Student: My starting design is a 92-residue minibinder: QKKKLSEEEVEKEIRSARLDIVDFIIEAEEIKKNGEKGYKEFKRFFKKFIKKLLKFYKFVPDDKEVSSFIEKIIDIALSIYKEAIKEIKKKQ

Its target is acylphosphatase: MLMLRAVVRGRVQGVGFRYFVQRRAESIGLTGWVKNLYSGDVQLEACGSDEQVSALIEELRKGPPMSDVSDVEYSTEPADKSPFLSFDVRF

In silico complex, binder last:
């Protein structure tokens, strides 16, 4: 099981990005959270299998229709189990 | 002396609230399409959003422009929420 940490840059706030991420993560089977940063970026953490994490990264690169994703900076680390119960939007 | 947000902090919170209401509008449109799917997440987002706005309101009670802005955002969010809930209930 992997812990994904990512920062998404571009036109990614005010376009429904956090909701997009939440819906995709839930559909894939990931737990974690997503929030807006004051920098204009979107930050998230997600926990799941290597395949699940890879799928989410591809969704992040696409983004919702109104977005324009310029960069997805991420890292992964091994995890024994998810510390999260669901996938939540944070403020 | 009361603790108040700095001018910079107020500006950041205003910008954040504008982005949050847009995300909430988009989410409300999606929940109307999907019926009960996402209903819990929609309610959770609404509750957290309102709670954040009320906290912001508490720290800027003396600034009429900012207070009016916060009140308008709360009113818009409440209206959107009530409409979406009614639409979901009609489909039940």
């Amino acid at each position: 099981m992997l812990m994904l940490r990512a920062v998404v840059r571009g036109r990614v706030q005010g376009v429904g990005f956090r909701y997009f991420v939440q819906r995709r993560a839930e559909s894939i089977g990931l737990t974690g959270w997503v929030k807006n940063l004051y920098s204009g970026d979107v930050q998230l953490e997600a926990c799941g299998s290597d395949e699940q994490v890879s799928a989410l990264i591809e969704e992040l690169r696409k983004g919702p229709p109104m977005s324009d994703v310029s960069d997805v900076e991420y890292s992964t680390e091994p995890a024994d189990k998810s510390p999260f119960l669901s996938f939540d939007v944070r403020f | 002396q009361k603790k108040k947000l700095s001018e910079e902090e107020v500006e950041k919170e205003i910008r954040s609230a504008r982005l949050d209401i847009v995300d909430f509008i988009i989410e409300a449109e999606e929940i109307k399409k999907n019926g009960e799917k996402g209903y819990k997440e929609f309610k959770r987002f609404f509750k957290k959003f309102i709670k954040k706005l009320l906290k912001f309101y508490k720290f800027v009670p003396d600034d009429k422009e900012v207070s009016s802005f916060i009140e308008k955002i709360i009113d818009i969010a409440l209206s959107i929420y009530k409409e979406a809930i009614k639409e979901i209930k009609k489909k039940q």

How does the binder sit?

Tutor: Every structure and binding effect here is a computer prediction, not a measurement. The binder uses two helices. The first lies along the target's Gln13 to Gly16 loop and reaches its Arg18, Tyr19 and Tyr38. The second covers target Asp88, Val89 and Phe91 and also meets Gln22 and Glu26. We compare each mutant with the parent sequence, meaning the best design so far.

Student: Binder Lys12 rests against target Tyr38. Sort K12L into one of three bins: stronger binder, weaker binder, or no change.

Tutor: No change, as predicted. Leucine also rests against Tyr38, suggesting that a hydrocarbon chain serves with or without a charge. Lys12 stays.

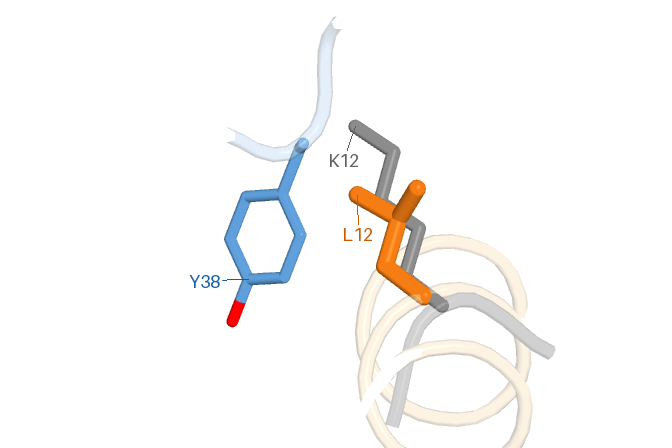
K12L beside target Tyr38, with the old side chain in gray, the new one in orange and the target in blue. Only one of the repeated predictions is pictured each time, with dashes for its possible hydrogen bonds; the text goes by what most predictions agree on, which may be fewer bonds.

Student: Binder Glu13 hydrogen-bonds to that same tyrosine. Might you tell me if E13Y makes a weaker binder?

Tutor: Yes, a weaker binder in the prediction. The mutant cannot be placed reliably on the target, so losing that hydrogen bond is only a possible cause.

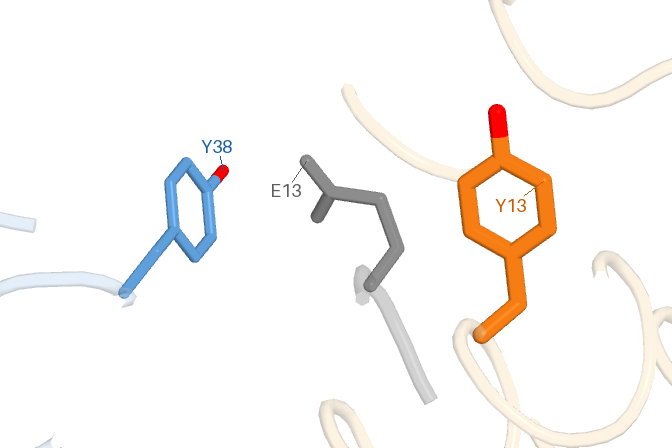
E13Y overlaid on the parent's pose, near target Tyr38.

Student: Binder Asp20 forms a salt bridge with target Arg18 and touches Phe91. Before I order D20W, does it hurt binding?

Tutor: Yes, predicted binding suffers badly, and no trustworthy arrangement emerges. Tryptophan removes the charge that pairs with Arg18 and may be too bulky for the space.

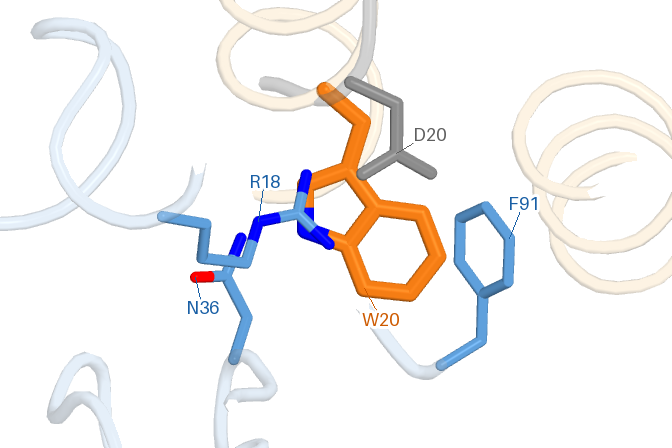
D20W with target Arg18, Asn36 and Phe91.

Student: Binder Glu27 lies against target Tyr19. True or false: E27M would outperform the parent sequence.

Tutor: True, it is predicted to, and E27M is carried forward. Methionine meets the same tyrosine. Its flexible, nonpolar side chain probably suits an aromatic ring better than a carboxylate, which is costly to shield from water.

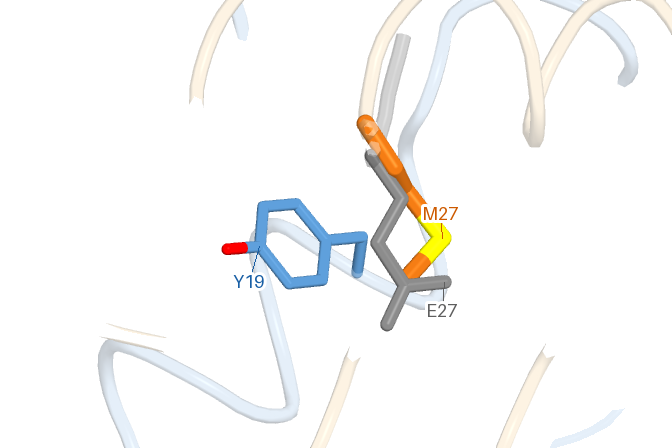
E27M beside target Tyr19.

Student: Binder Leu19 touches Gln13 in the target's loop. Which bin for L19S: stronger, weaker or no change?

Tutor: No change is expected, so Leu19 stays. Serine hydrogen-bonds to target Asn36 and the Gly14 backbone, which may make up for the lost packing.

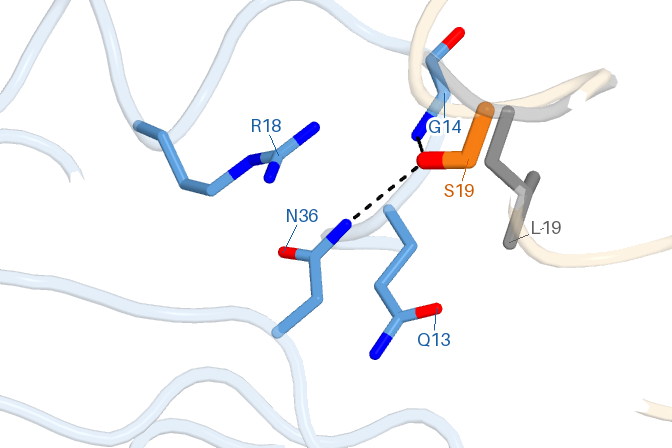
L19S among target Gln13, Gly14, Arg18 and Asn36.

Student: Binder Met27 now leans on target Tyr19. I wonder whether M27N weakens the binder.

Tutor: Yes, it is predicted to be far weaker, with its placement uncertain. Asparagine is short and polar, so this fits the idea that Tyr19 favors a long, nonpolar neighbor.

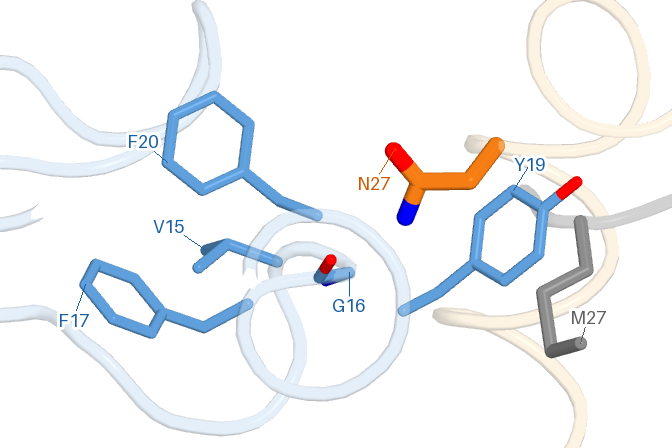
M27N overlaid on the parent's pose, with target Val15, Gly16, Phe17, Tyr19 and Phe20.

Student: In the binder's second helix, Phe45 sits against target Val89 and Phe91. Before F45H goes on the order sheet, does it hurt?

Tutor: Yes, computed binding suffers greatly. There is no dependable structure to inspect, but histidine's smaller, more polar ring is probably a poor match for those hydrophobic residues.

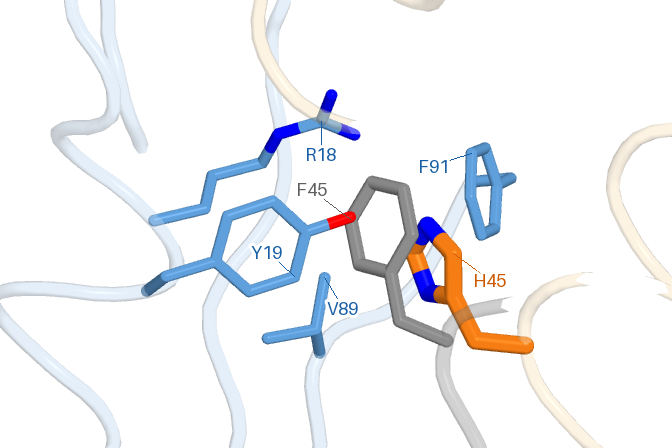
F45H with target Arg18, Tyr19, Val89 and Phe91.

Student: Binder Ile26 fits against target Val15 and Gly16. True or false: I26L would beat the parent sequence.

Tutor: False, it is expected to underperform. Leucine keeps the Val15 contact but loses Gly16. The two side chains are equal in size, so isoleucine's branch near the backbone probably fits this loop better.

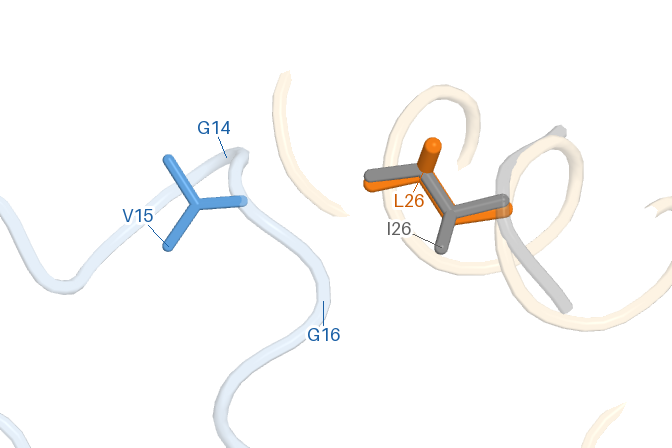
I26L beside target Gly14, Val15 and Gly16.

Student: Binder Asp23 hydrogen-bonds to the backbone of target Val15 and Gly16 and pairs with Arg18. Is D23N stronger, weaker or unchanged?

Tutor: Much weaker, by prediction, and its position on the target is unresolved. Asparagine has nearly the same shape, which points to charge. A carboxylate can accept hydrogen bonds from backbone NH groups while attracting arginine, and a neutral amide does only part of that job.

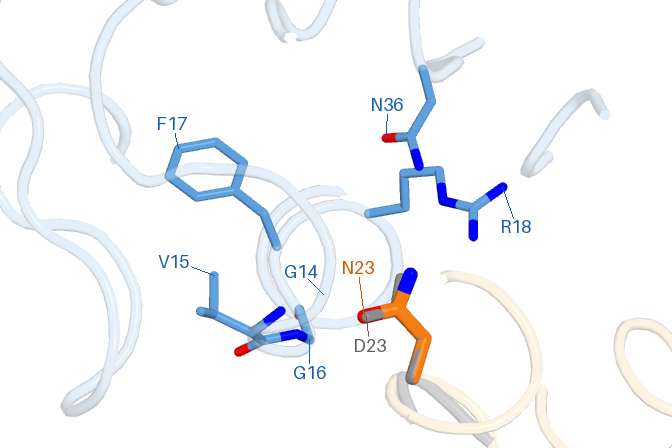
D23N overlaid on the parent's pose, with target Gly14 through Arg18 and Asn36.

Student: Back at binder Leu19, next to target Gln13, could you tell me whether L19R gives a weaker binder?

Tutor: Yes, weaker as modelled. Arginine hydrogen-bonds to Gln13 and touches both it and Gly14, but binder Ile26 loses contact with target Gly16. The long, charged side chain may disturb how the helix sits on the loop.

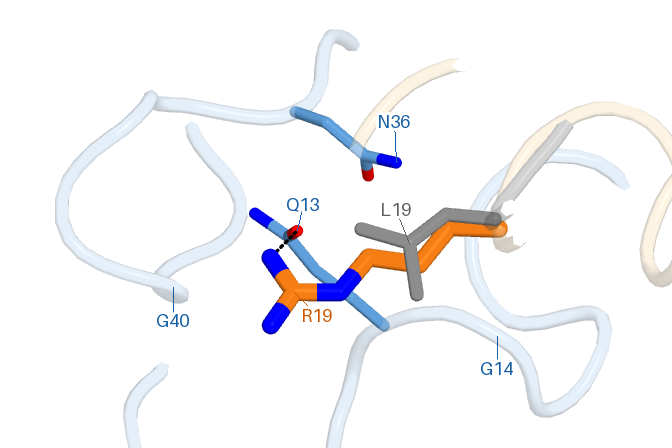
L19R with target Gln13, Gly14, Asn36 and Gly40.

Student: Binder Phe45 still contacts target Val89 and Phe91. If I order F45V, does binding suffer?

Tutor: Yes, it is predicted to, though less than with histidine. Valine reaches both partners, but binder Lys48 loses its hydrogen bond to the backbone of target Val89. Together, the two mutants suggest that position 45 needs bulk as well as hydrophobicity.

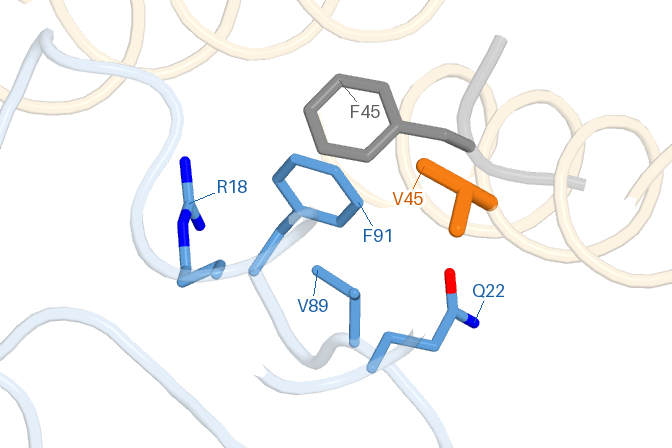
F45V with target Arg18, Gln22, Val89 and Phe91.

Student: Binder Lys52, also in the second helix, lies alongside target Phe91. True or false: K52F would outperform the parent sequence.

Tutor: False, it falls far short in the prediction. The new ring touches Phe91, but again the bond from binder Lys48 to target Val89 disappears. A rigid ring may shift the local packing, although the contacts do not fully explain so large a drop.

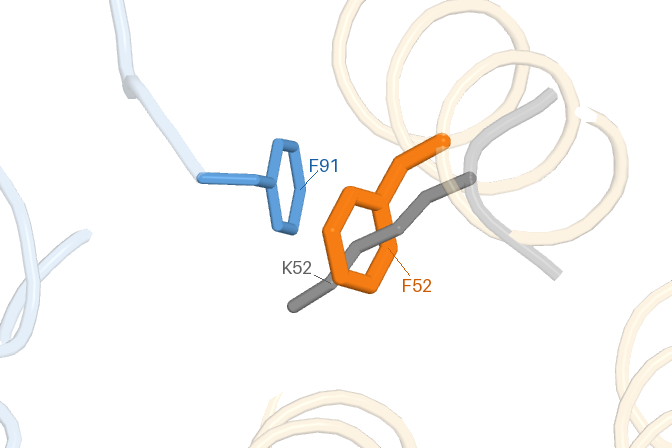
K52F beside target Phe91.

Student: Binder Glu30, in the first helix, touches target Tyr19. How would you sort E30D: stronger, weaker or no change?

Tutor: Stronger, as computed, so E30D joins E27M in the parent sequence. Aspartate keeps the contact and adds a hydrogen bond to Tyr19. The shorter chain may position its carboxylate better.

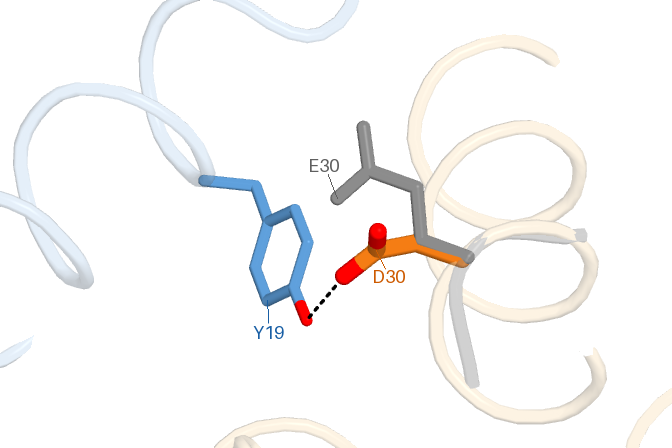
E30D beside target Tyr19.

Student: I was wondering about a ring in place of binder Leu19, against target Gln13. Is L19F weaker?

Tutor: Not weaker, just equivalent in the prediction. Phenylalanine covers target Gln13 and Gly14. Elsewhere, binder Glu13 regains a hydrogen bond to target Tyr38, and binder Phe45 touches target Arg18. These additions bring no clear benefit, so Leu19 stays.

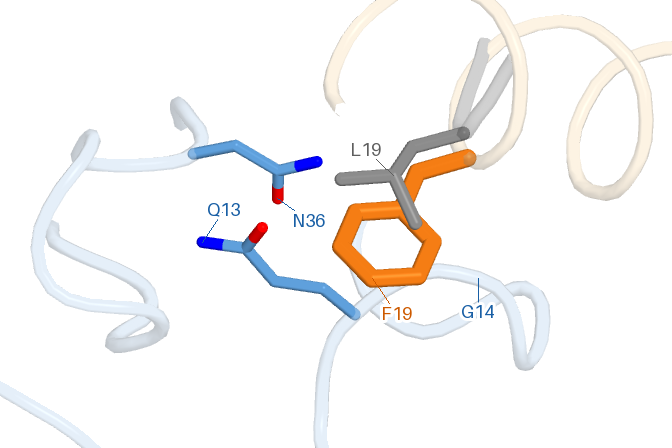
L19F with target Gln13, Gly14 and Asn36.

Student: Binder Val22 faces and touches target Gly14. Before I put V22A on the order sheet, does it hurt binding?

Tutor: No, it actually helps predicted binding, and V22A enters the parent sequence. Alanine still touches Gly14. Glycine has no side chain, so a small partner may let the helix settle closer to the loop, though the contacts alone do not show why.

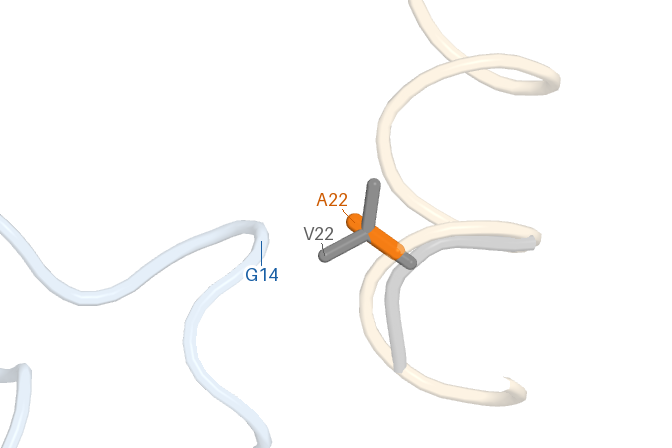
V22A beside target Gly14.

Student: Binder Leu19 now meets both Gln13 and Gly14 of the target. True or false: L19I would do better.

Tutor: False, the two are predicted to tie, and leucine remains. Isoleucine touches only Gln13, suggesting that reaching Gly14 from here matters little.

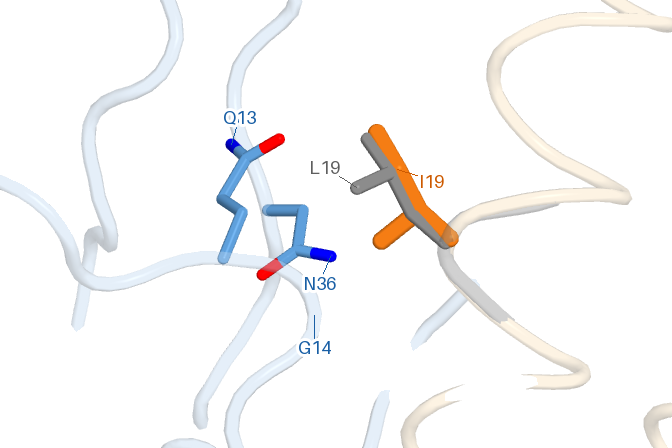
L19I with target Gln13, Gly14 and Asn36.

Student: Binder Phe49 presses on target Phe91 from the second helix. Does F49L belong under stronger, weaker or no change?

Tutor: No change in computed binding, so Phe49 stays. Leucine keeps the contact, and a nonpolar side chain seems able to serve here without being aromatic.

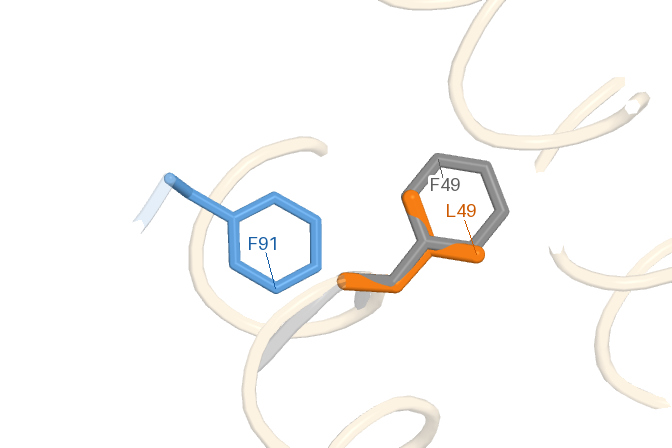
F49L beside target Phe91.

Student: Binder Asp30 touches and hydrogen-bonds to target Tyr19, and now also forms a salt bridge with target Arg23. Might reverting it, D30E, make a weaker binder?

Tutor: Not weaker, about equivalent by prediction, and Asp30 is kept. Glutamate retains only the packing against Tyr19, so the contacts do not explain the tie. Aspartate's earlier advantage may depend on the surrounding sequence, which now includes Ala22.

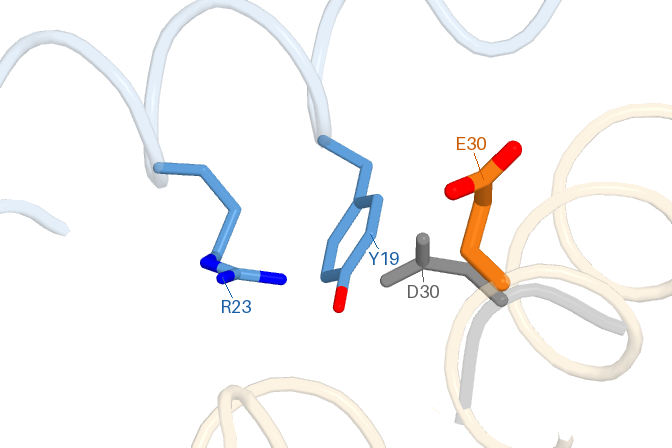
D30E with target Tyr19 and Arg23.

Student: Which design is best overall?

Tutor: E27M+E30D+V22A, which is predicted to bind far better than the start and has a confidently modelled interface. Its sequence is: QKKKLSEEEVEKEIRSARLDIADFIIMAEDIKKNGEKGYKEFKRFFKKFIKKLLKFYKFVPDDKEVSSFIEKIIDIALSIYKEAIKEIKKKQ

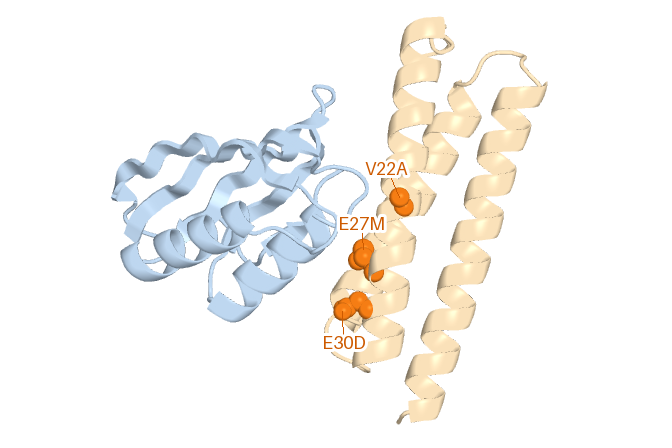
The final complex, with the target in pale blue, the binder in pale orange and the side chains changed by E27M+E30D+V22A as orange spheres.

Student: What does this target want from a binder?

Tutor: The predictions favor aspartates at binder positions 20 and 23, both paired with target Arg18, with Asp23 also bonding to the backbone of the target's Gly14 to Gly16 stretch. Against that loop they favor a small Ala22 and the branching of Ile26. Beside target Tyr19 they favor a long, nonpolar Met27 and aspartate at 30, although glutamate ties there in the final design.

Around target Val89 and Phe91, they favor the binder's large, hydrophobic Phe45, either phenylalanine or leucine at 49, and Lys52, with the bond from Lys48 to the target backbone apparently worth preserving. Binder position 12 accepts leucine, and 19 accepts serine, phenylalanine or isoleucine.

In the binder, they argue against tyrosine at 13, arginine at 19, tryptophan at 20, a neutral amide at 23, leucine at 26, a short polar residue at 27, a smaller or more polar one at 45, and phenylalanine at 52.